Designing a nanobody against tellurite resistance protein TerB

Target, TerB from Flavobacteriaceae (possibly a single domain): MLNSEKTANEFYQSLGKLFYAVAMADDEVRPAEVTRLRKYVRKYWLDVDGFEDEFHTDAAYQIEIVFDWLDDEEKGADHYFEEFKEFYTEHADKFTDKLKALILETAESIASSFAGTNRAEMLAIFKLKQLFNH

Starting nanobody, numbered sequentially rather than by an antibody scheme: EVQLVESGGGLVQPGGSLRLSCAASGYITSNFAFGWYRQAPGKGREFVAAIYKTTFTYYADSVKGRFTISRDNSKNTVYLQMNSLRAEDTAVYYCAAKDYDSYTPRYWGQGTQVTVSS

Folding the sequences together gives this model.
């Protein structure tokens, strides 16, 4: 999956869409969610195992960039979750357990761990877990 | 500080082409992303296209295959080549930029009008 520049770009772009969908699940992207995404990208996604060259470091910034640029007035969370789902379904056998775990951890960090009152973000995380179990 | 100045807008017939330019000045790092939004009268702002470095491009579905974003780093200029223009492409087009090395807000240009009309 990450061995092809085209597929690597599509992968990181699809993650940006997924994380935007999680953050936008209640129709509002909060500054804290942006901050958490940025920290996770810088800490975990810039050096995903096996790809420590300049291209993959630059490509991983796409997670944050796509998230930011999708924050506009025209499209909602469900649209972008479906775009991630399409990418995942096409490449499902390439998603390792380690990769799925990092994706889930990142999504959960974005959807505040104390957002028990934020049902929409909890449902988005539940949908993602269901997707990865099948 | 960064300033963005758009140019190249105008009146064009359906099926025609225009090329928009966005000249960026000020402190520009290699970790900037640039792009275009548009806003038609009475509608919300709509993402059009973005570019990061020279190779990472993103397009709204409504413009894929018709519009091409490119960047000339030596001139700090971003281009939007718009082909096969349609009436629904009529809008004010805004250049935008963001520095991913800092937490500063996105920079915006003043906008340039594109009108597609018979």
């Amino acid at each position: 999956m990450l061995n092809s520049e085209k597929t690597a770009n599509e992968f990181y772009q699809s993650l940006g869409k997924l994380f935007y969908a999680v953050a936008m699940a209640d129709d509002e992207v909060r500054p804290a969610e942006v901050t958490r995404l940025r920290k996770y990208v810088r800490k975990y996604w810039l050096d995903v195992d096996g790809f420590e060259d300049e291209f993959h470091t630059d490509a991983a910034y796409q997670i944050e960039i796509v998230f930011d640029w999708l924050d506009d007035e025209e499209k909602g969370a469900d649209h972008y979750f479906e775009e991630f789902k399409e990418f995942y379904t096409e490449h499902a056998d390439k998603f390792t357990d380690k990769l799925k775990a990092l994706i889930l951890e990142t999504a959960e960090s974005i959807a505040s761990s104390f957002a028990g009152t934020n049902r929409a973000e909890m449902l988005a995380i539940f949908k993602l877990k269901q997707l990865f179990n099948h | 500080e960064v300033q963005l100045v758009e140019s190249g807008g105008g009146l064009v017939q359906p099926g025609g082409s225009l090329r928009l330019s966005c000249a960026a000045s000020g402190y520009i790092t290699s970790n900037f992303a640039f792009g275009w939004y548009r806003q038609a009268p009475g509608k919300g702002r709509e993402f059009v296209a973005a570019i990061y470095k020279t190779t990472f491009t993103y397009y709204a579905d409504s413009v894929k295959g018709r519009f091409t974003i490119s960047r000339d780093n030596s001139k700090n200029t971003v281009y939007l080549q718009m082909n096969s223009l349609r009436a629904e492409d009529t809008a004010v087009y805004y250049c935008a930029a963001k520095d991913y090395d800092s937490y500063t807000p996105r920079y915006w240009g003043q906008g340039t009008q594109v009108t597609v009309s018979s």

All structures and outcomes here are computed predictions, and none has been checked by experiment.

Trial 1. The binder mutations p.Tyr52Glu/p.Phe56Ile/p.Ser102Ala sharply reduce predicted binding. In the starting design, CDR2 residue Tyr52 rests against target Tyr61 and Ile65, while Phe56 covers target Asn9, Phe55, Asp58, Ala59 and Gln62. Ser102, in CDR3, makes no lasting contact. The variant cannot be placed reliably. Losing both aromatic rings is a plausible cause, but the mutations' effects cannot be separated.

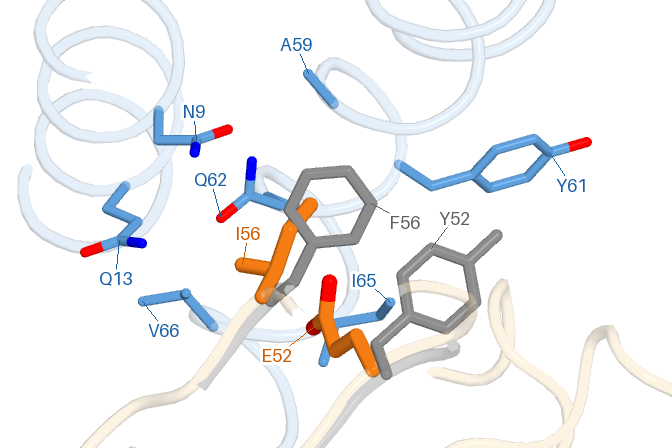
p.Tyr52Glu/p.Phe56Ile laid onto the earlier pose near target Tyr61, Gln62 and Ile65, with old side chains gray, new ones orange and target residues blue. Each close-up shows one of several predicted models, with close polar atoms joined by dashes; some don't hold up in repeat predictions, and the text doesn't count them.

Trial 2. With p.Tyr58Phe in CDR2, the design ranks worse. Without the hydroxyl, the ring keeps target Gln13 and Val66 and also reaches Ile65, Trp69 and Leu70. However, the binder shifts, and its framework Tyr37 loses a hydrogen bond to the target Trp69 backbone. Extra local packing may not repay losses elsewhere.

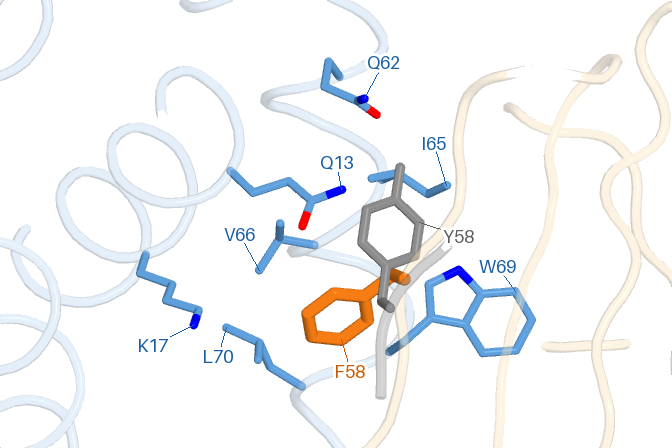
p.Tyr58Phe with target Gln13, Ile65, Val66, Trp69 and Leu70.

Trial 3. Predicted affinity decreases with p.Tyr103Arg. The CDR3 tyrosine lies against target Arg38, whereas arginine touches target Val34 and forms salt bridges with Asp68 and Asp71. The pose moves, again breaking the bond from binder Tyr37 to target Trp69. A neutral ring probably suits the positively charged Arg38 better than another cation does.

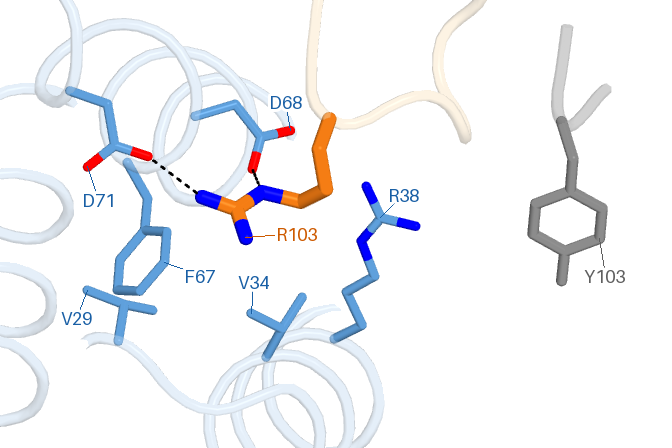
p.Tyr103Arg with target Val34, Arg38, Asp68 and Asp71, the old binder laid onto the new pose.

Trial 4. p.Phe56Glu is computed to be strongly unfavorable. The ring's contacts, including target Phe55, Asp58 and Ala59, give way to a model with no dependable binding position. Glutamate offers less nonpolar surface and would bring negative charge near Asp58, either of which could hurt.

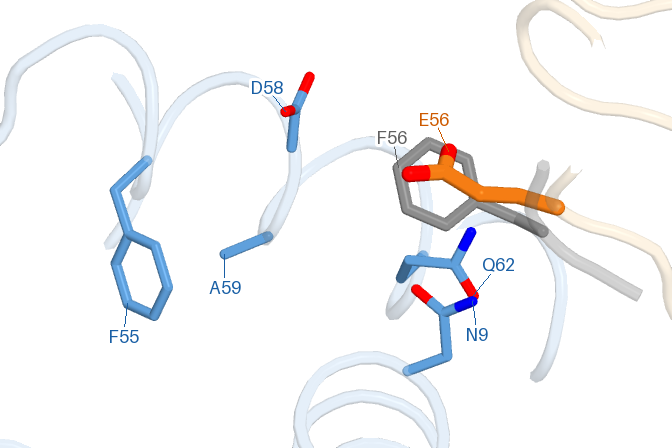
p.Phe56Glu with target Asn9, Phe55, Asp58, Ala59 and Gln62.

Trial 5. Predicted binding improves with p.Ala33Val/p.Tyr58Phe/p.Pro105Arg, which becomes the best design so far. In CDR1, Val33 keeps alanine's contacts with target Ile65 and Trp69, perhaps filling the space better. Phe58 adds those residues to its contacts with target Gln13 and Val66, while Arg105 in CDR3, like the proline, has no stable partner. Binder Arg106 gains a salt bridge to target Asp68. Since Phe58 alone ranks worse, the gain appears to need one or both companions.

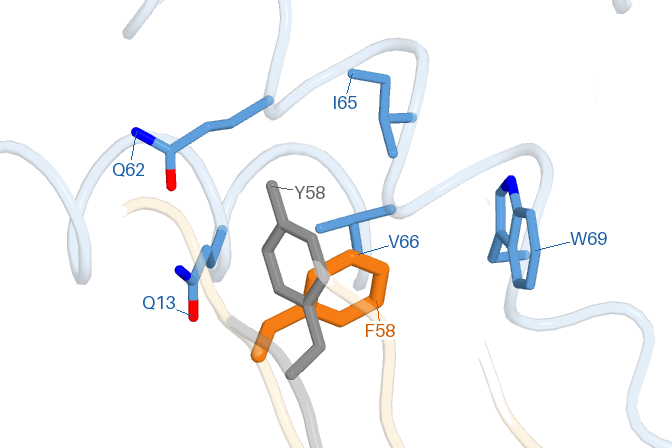
p.Tyr58Phe with target Gln13, Ile65, Val66 and Trp69.

Trial 6. p.Lys53Tyr/p.Tyr103Phe/p.Arg106Ile ranks far worse than the best design so far. Before the change, CDR2 Lys53 pairs with target Asp58, Tyr103 hydrogen-bonds to target Arg42 and Glu64, and CDR3 Arg106 engages the side chain and backbone of target Asp68. No convincing complex emerges afterward. Removing two positive charges from an acidic surface may be costly, although the lost hydroxyl could also matter.

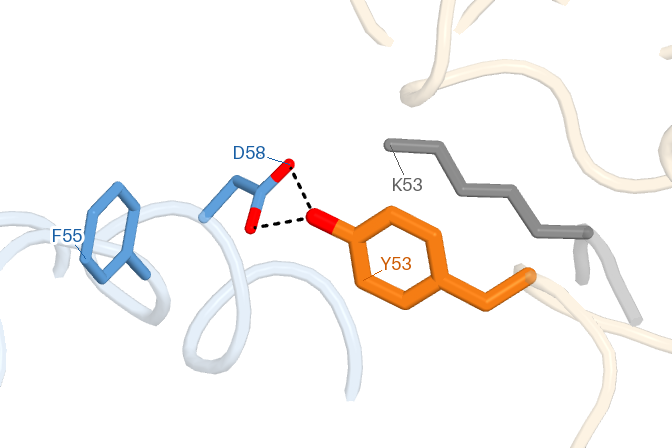
p.Lys53Tyr with target Phe55 and Asp58.

Trial 7. p.Phe56His lowers predicted affinity. Both rings touch target Gln62, so the local contacts explain little. Elsewhere, binder Gly44 and Glu46 lose target Glu74, and binder Tyr100 loses its hydrogen bond to target Asp68. Histidine may be too small or polar to replace phenylalanine here.

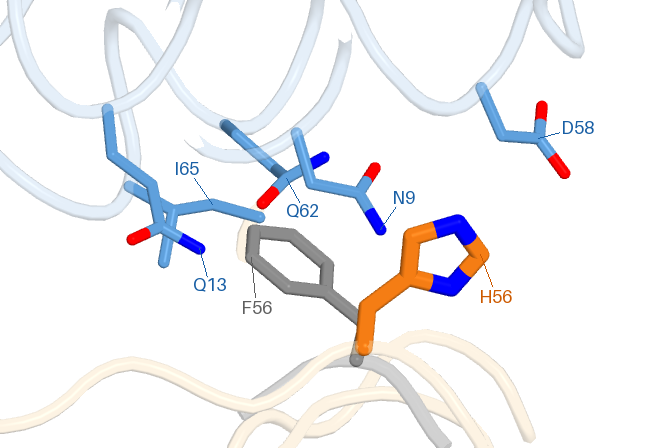
p.Phe56His with target Asn9, Asp58 and Gln62.

Trial 8. The combination p.Phe56Val/p.Phe58Met/p.Tyr103Asp is computed to be unfavorable. Val56 still meets target Gln62, but Met58 holds only target Trp69 and Leu70, giving up Gln13, Ile65 and Val66. Asp103 merely grazes target Arg38 and loses tyrosine's hydrogen bonds, and the binder shifts. The rings' broad surfaces are probably missed, though no single mutation can be blamed.

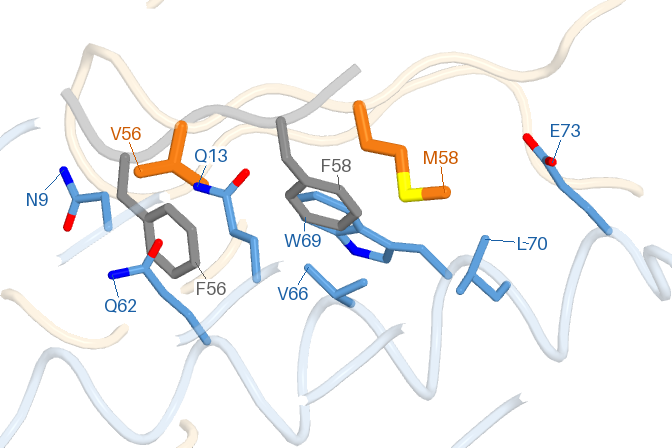
p.Phe56Val/p.Phe58Met with target Gln62, Val66, Trp69 and Leu70.

Trial 9. Predicted affinity falls steeply with p.Gly35Ile/p.Ala50Phe/p.Tyr103Gln. Gly35 in CDR1 and Ala50 in CDR2 both border target Trp69. Ile35 finds no lasting contact, and Phe50 meets target Ile65 and Val66 instead. Gln103 retains target Arg38 but loses the bonds to Arg42 and Glu64. In the shifted pose, binder Val33 and Tyr37 also leave Trp69, suggesting that the added bulk crowds out the tryptophan.

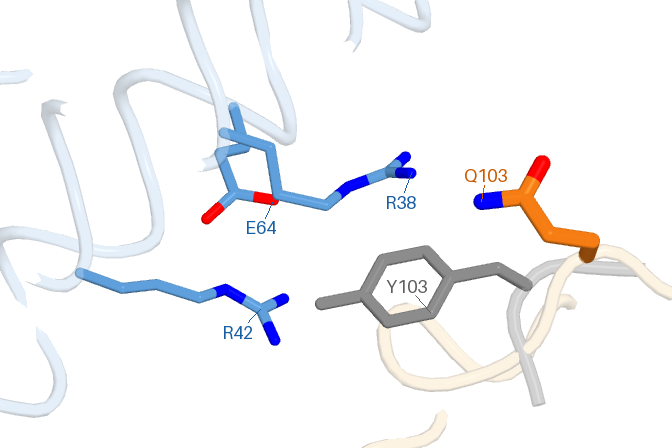
p.Tyr103Gln with target Arg38, Arg42 and Glu64.

Trial 10. p.Tyr100His ranks better and is carried forward. The CDR3 tyrosine lies along target Glu64, Ile65 and Asp68, hydrogen-bonding to Asp68 and Trp69. Histidine instead nestles against target Tyr61 and Ile65 and hydrogen-bonds to Glu64. The backbones of binder His100 and Asp101 now bond to target Arg38, and framework Arg45 gains a salt bridge to target Glu73. A smaller side chain may let the loop settle more favorably.

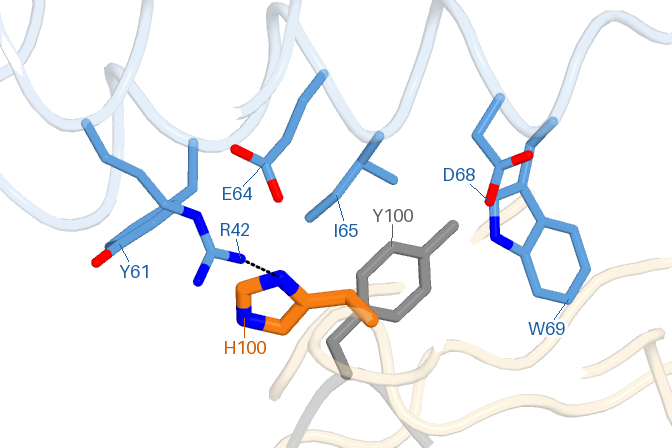
p.Tyr100His with target Tyr61, Glu64, Ile65, Asp68 and Trp69.

Trial 11. With p.Ala50Lys, predicted binding is greatly reduced. Alanine only brushes target Trp69 at this stage, yet the lysine variant has no reliable pose. Together with the Phe50 variant, this suggests that there is little room here, and burying a charge would add to the cost.

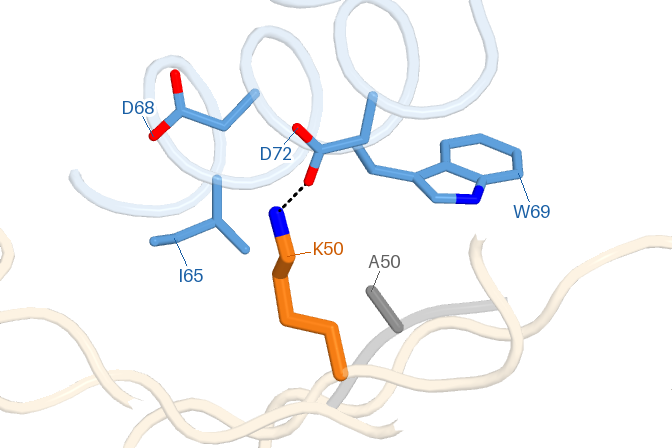
p.Ala50Lys with target Ile65, Asp68, Trp69 and Asp72.

Trial 12. p.Ser102Arg ranks much worse. The serine's backbone now hydrogen-bonds to target Arg38, whereas arginine makes no persistent contact. Binder Arg45 also trades bonds with target Asp71 and Glu73 for bonds with Asp72. A long cation near Arg38 may unsettle the loop, although the contacts do not fully explain so large a drop.

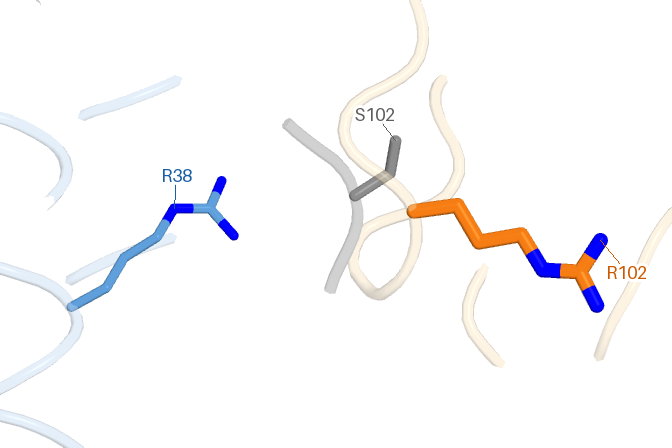
p.Ser102Arg with target Arg38.

Trial 13. Predicted affinity decreases when p.Lys98Leu is introduced in CDR3. Leucine touches target Asp68 and Trp69 but cannot keep lysine's salt bridge to Asp68. Binder Asp101 and Ser102 also lose their backbone bonds to target Arg38, so the charge pair may help hold the loop in place.

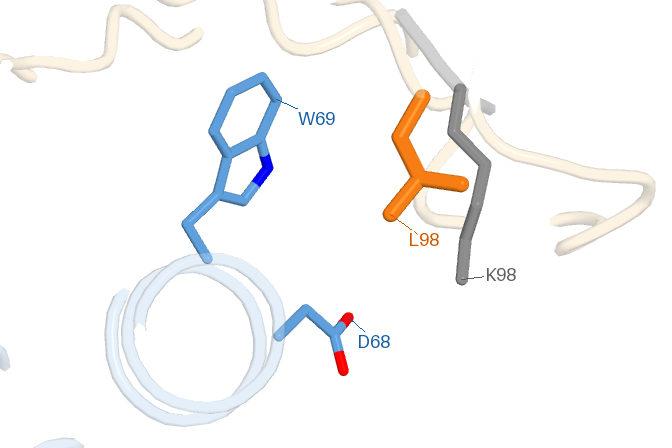
p.Lys98Leu with target Asp68 and Trp69.

Trial 14. p.Phe56Glu, now applied to the best design so far, ranks worse. Phenylalanine contacts target Asp58, Ala59 and Gln62, while glutamate keeps only Gln62. The penalty is milder than in trial 4, perhaps because the rest of the interface now compensates, but both backgrounds favor the nonpolar ring.

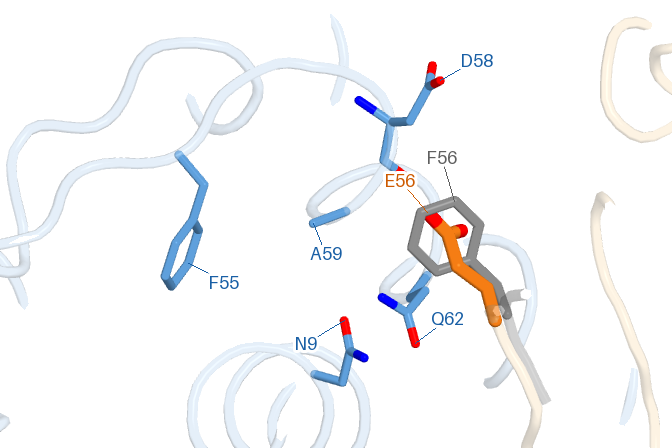
p.Phe56Glu with target Asp58, Ala59 and Gln62.

Trial 15. Predicted binding is essentially unchanged by p.His100Val, and histidine stays. Valine keeps the contact with target Ile65 and the backbone bond to target Arg38, while losing Tyr61 and the hydrogen bond to Glu64. Those lost contacts therefore seem dispensable, and histidine's advantage over tyrosine may lie mainly in size and loop placement.

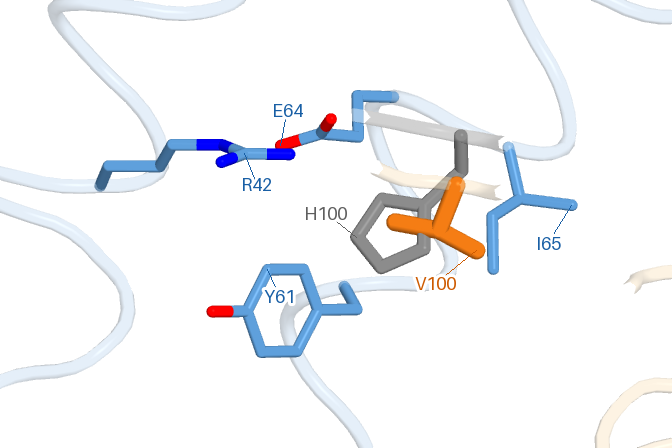
p.His100Val with target Tyr61, Glu64 and Ile65.

Trial 16. p.Arg106Lys increases predicted affinity and is kept. Lysine preserves arginine's salt bridge and backbone hydrogen bond to target Asp68, along with the contact with Trp69, but pairs with target Asp72 instead of Asp71. The slimmer cation may fit this acidic patch better. Binder Arg45 also rearranges, but it does so similarly in trial 14, so that alone is unlikely to explain the gain.

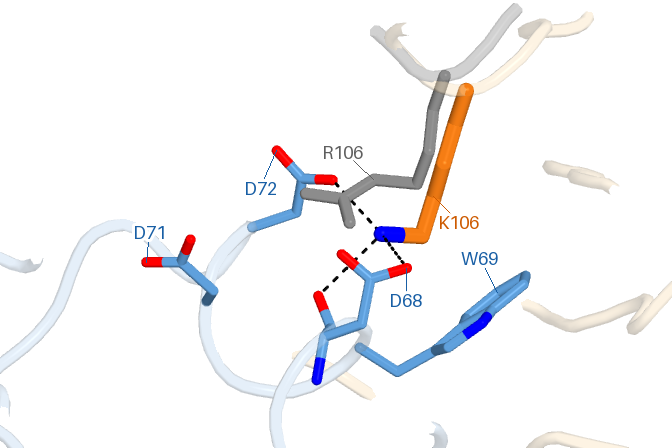
p.Arg106Lys with target Asp68, Trp69, Asp71 and Asp72.

The best design overall carries p.Ala33Val/p.Tyr58Phe/p.Tyr100His/p.Pro105Arg/p.Arg106Lys. It ranks far better than the starting nanobody, and its interface is modelled with confidence.

Final sequence: EVQLVESGGGLVQPGGSLRLSCAASGYITSNFVFGWYRQAPGKGREFVAAIYKTTFTFYADSVKGRFTISRDNSKNTVYLQMNSLRAEDTAVYYCAAKDHDSYTRKYWGQGTQVTVSS

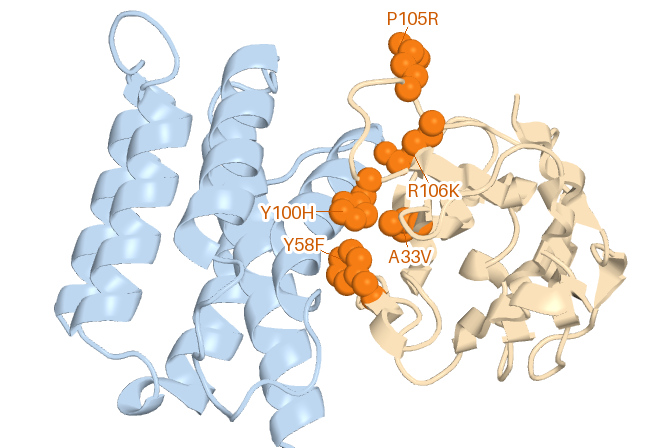
The final complex, with the target pale blue, the binder pale orange and side chains that differ from the start shown as orange spheres.

The predictions favor a binder that wraps the target helix bearing Ile65 and Trp69. Binder Val33, Tyr37, Phe47, Ala50 and Ala96 surround the tryptophan, and position 50 appears to need a small side chain. CDR2 contributes aromatic packing through Tyr52, Phe56 and Phe58. Phenylalanine is preferred to histidine or glutamate at 56, while Phe58 is supported only in combination with Val33 and Arg105.

Around this core, the models favor positive charges facing target acids: Lys98 at Asp68, and Lys106 between Asp68 and Asp72. Binder Lys53 and Arg45 also pair with target Asp58 and Glu74, though neither is tested alone. Near target Arg38, the preferred CDR3 has histidine or valine at 100, serine at 102 and tyrosine at 103. The predictions argue against bulk or charge at 50, arginine at 102 or 103, and trading the charge at 98 for hydrophobic contact.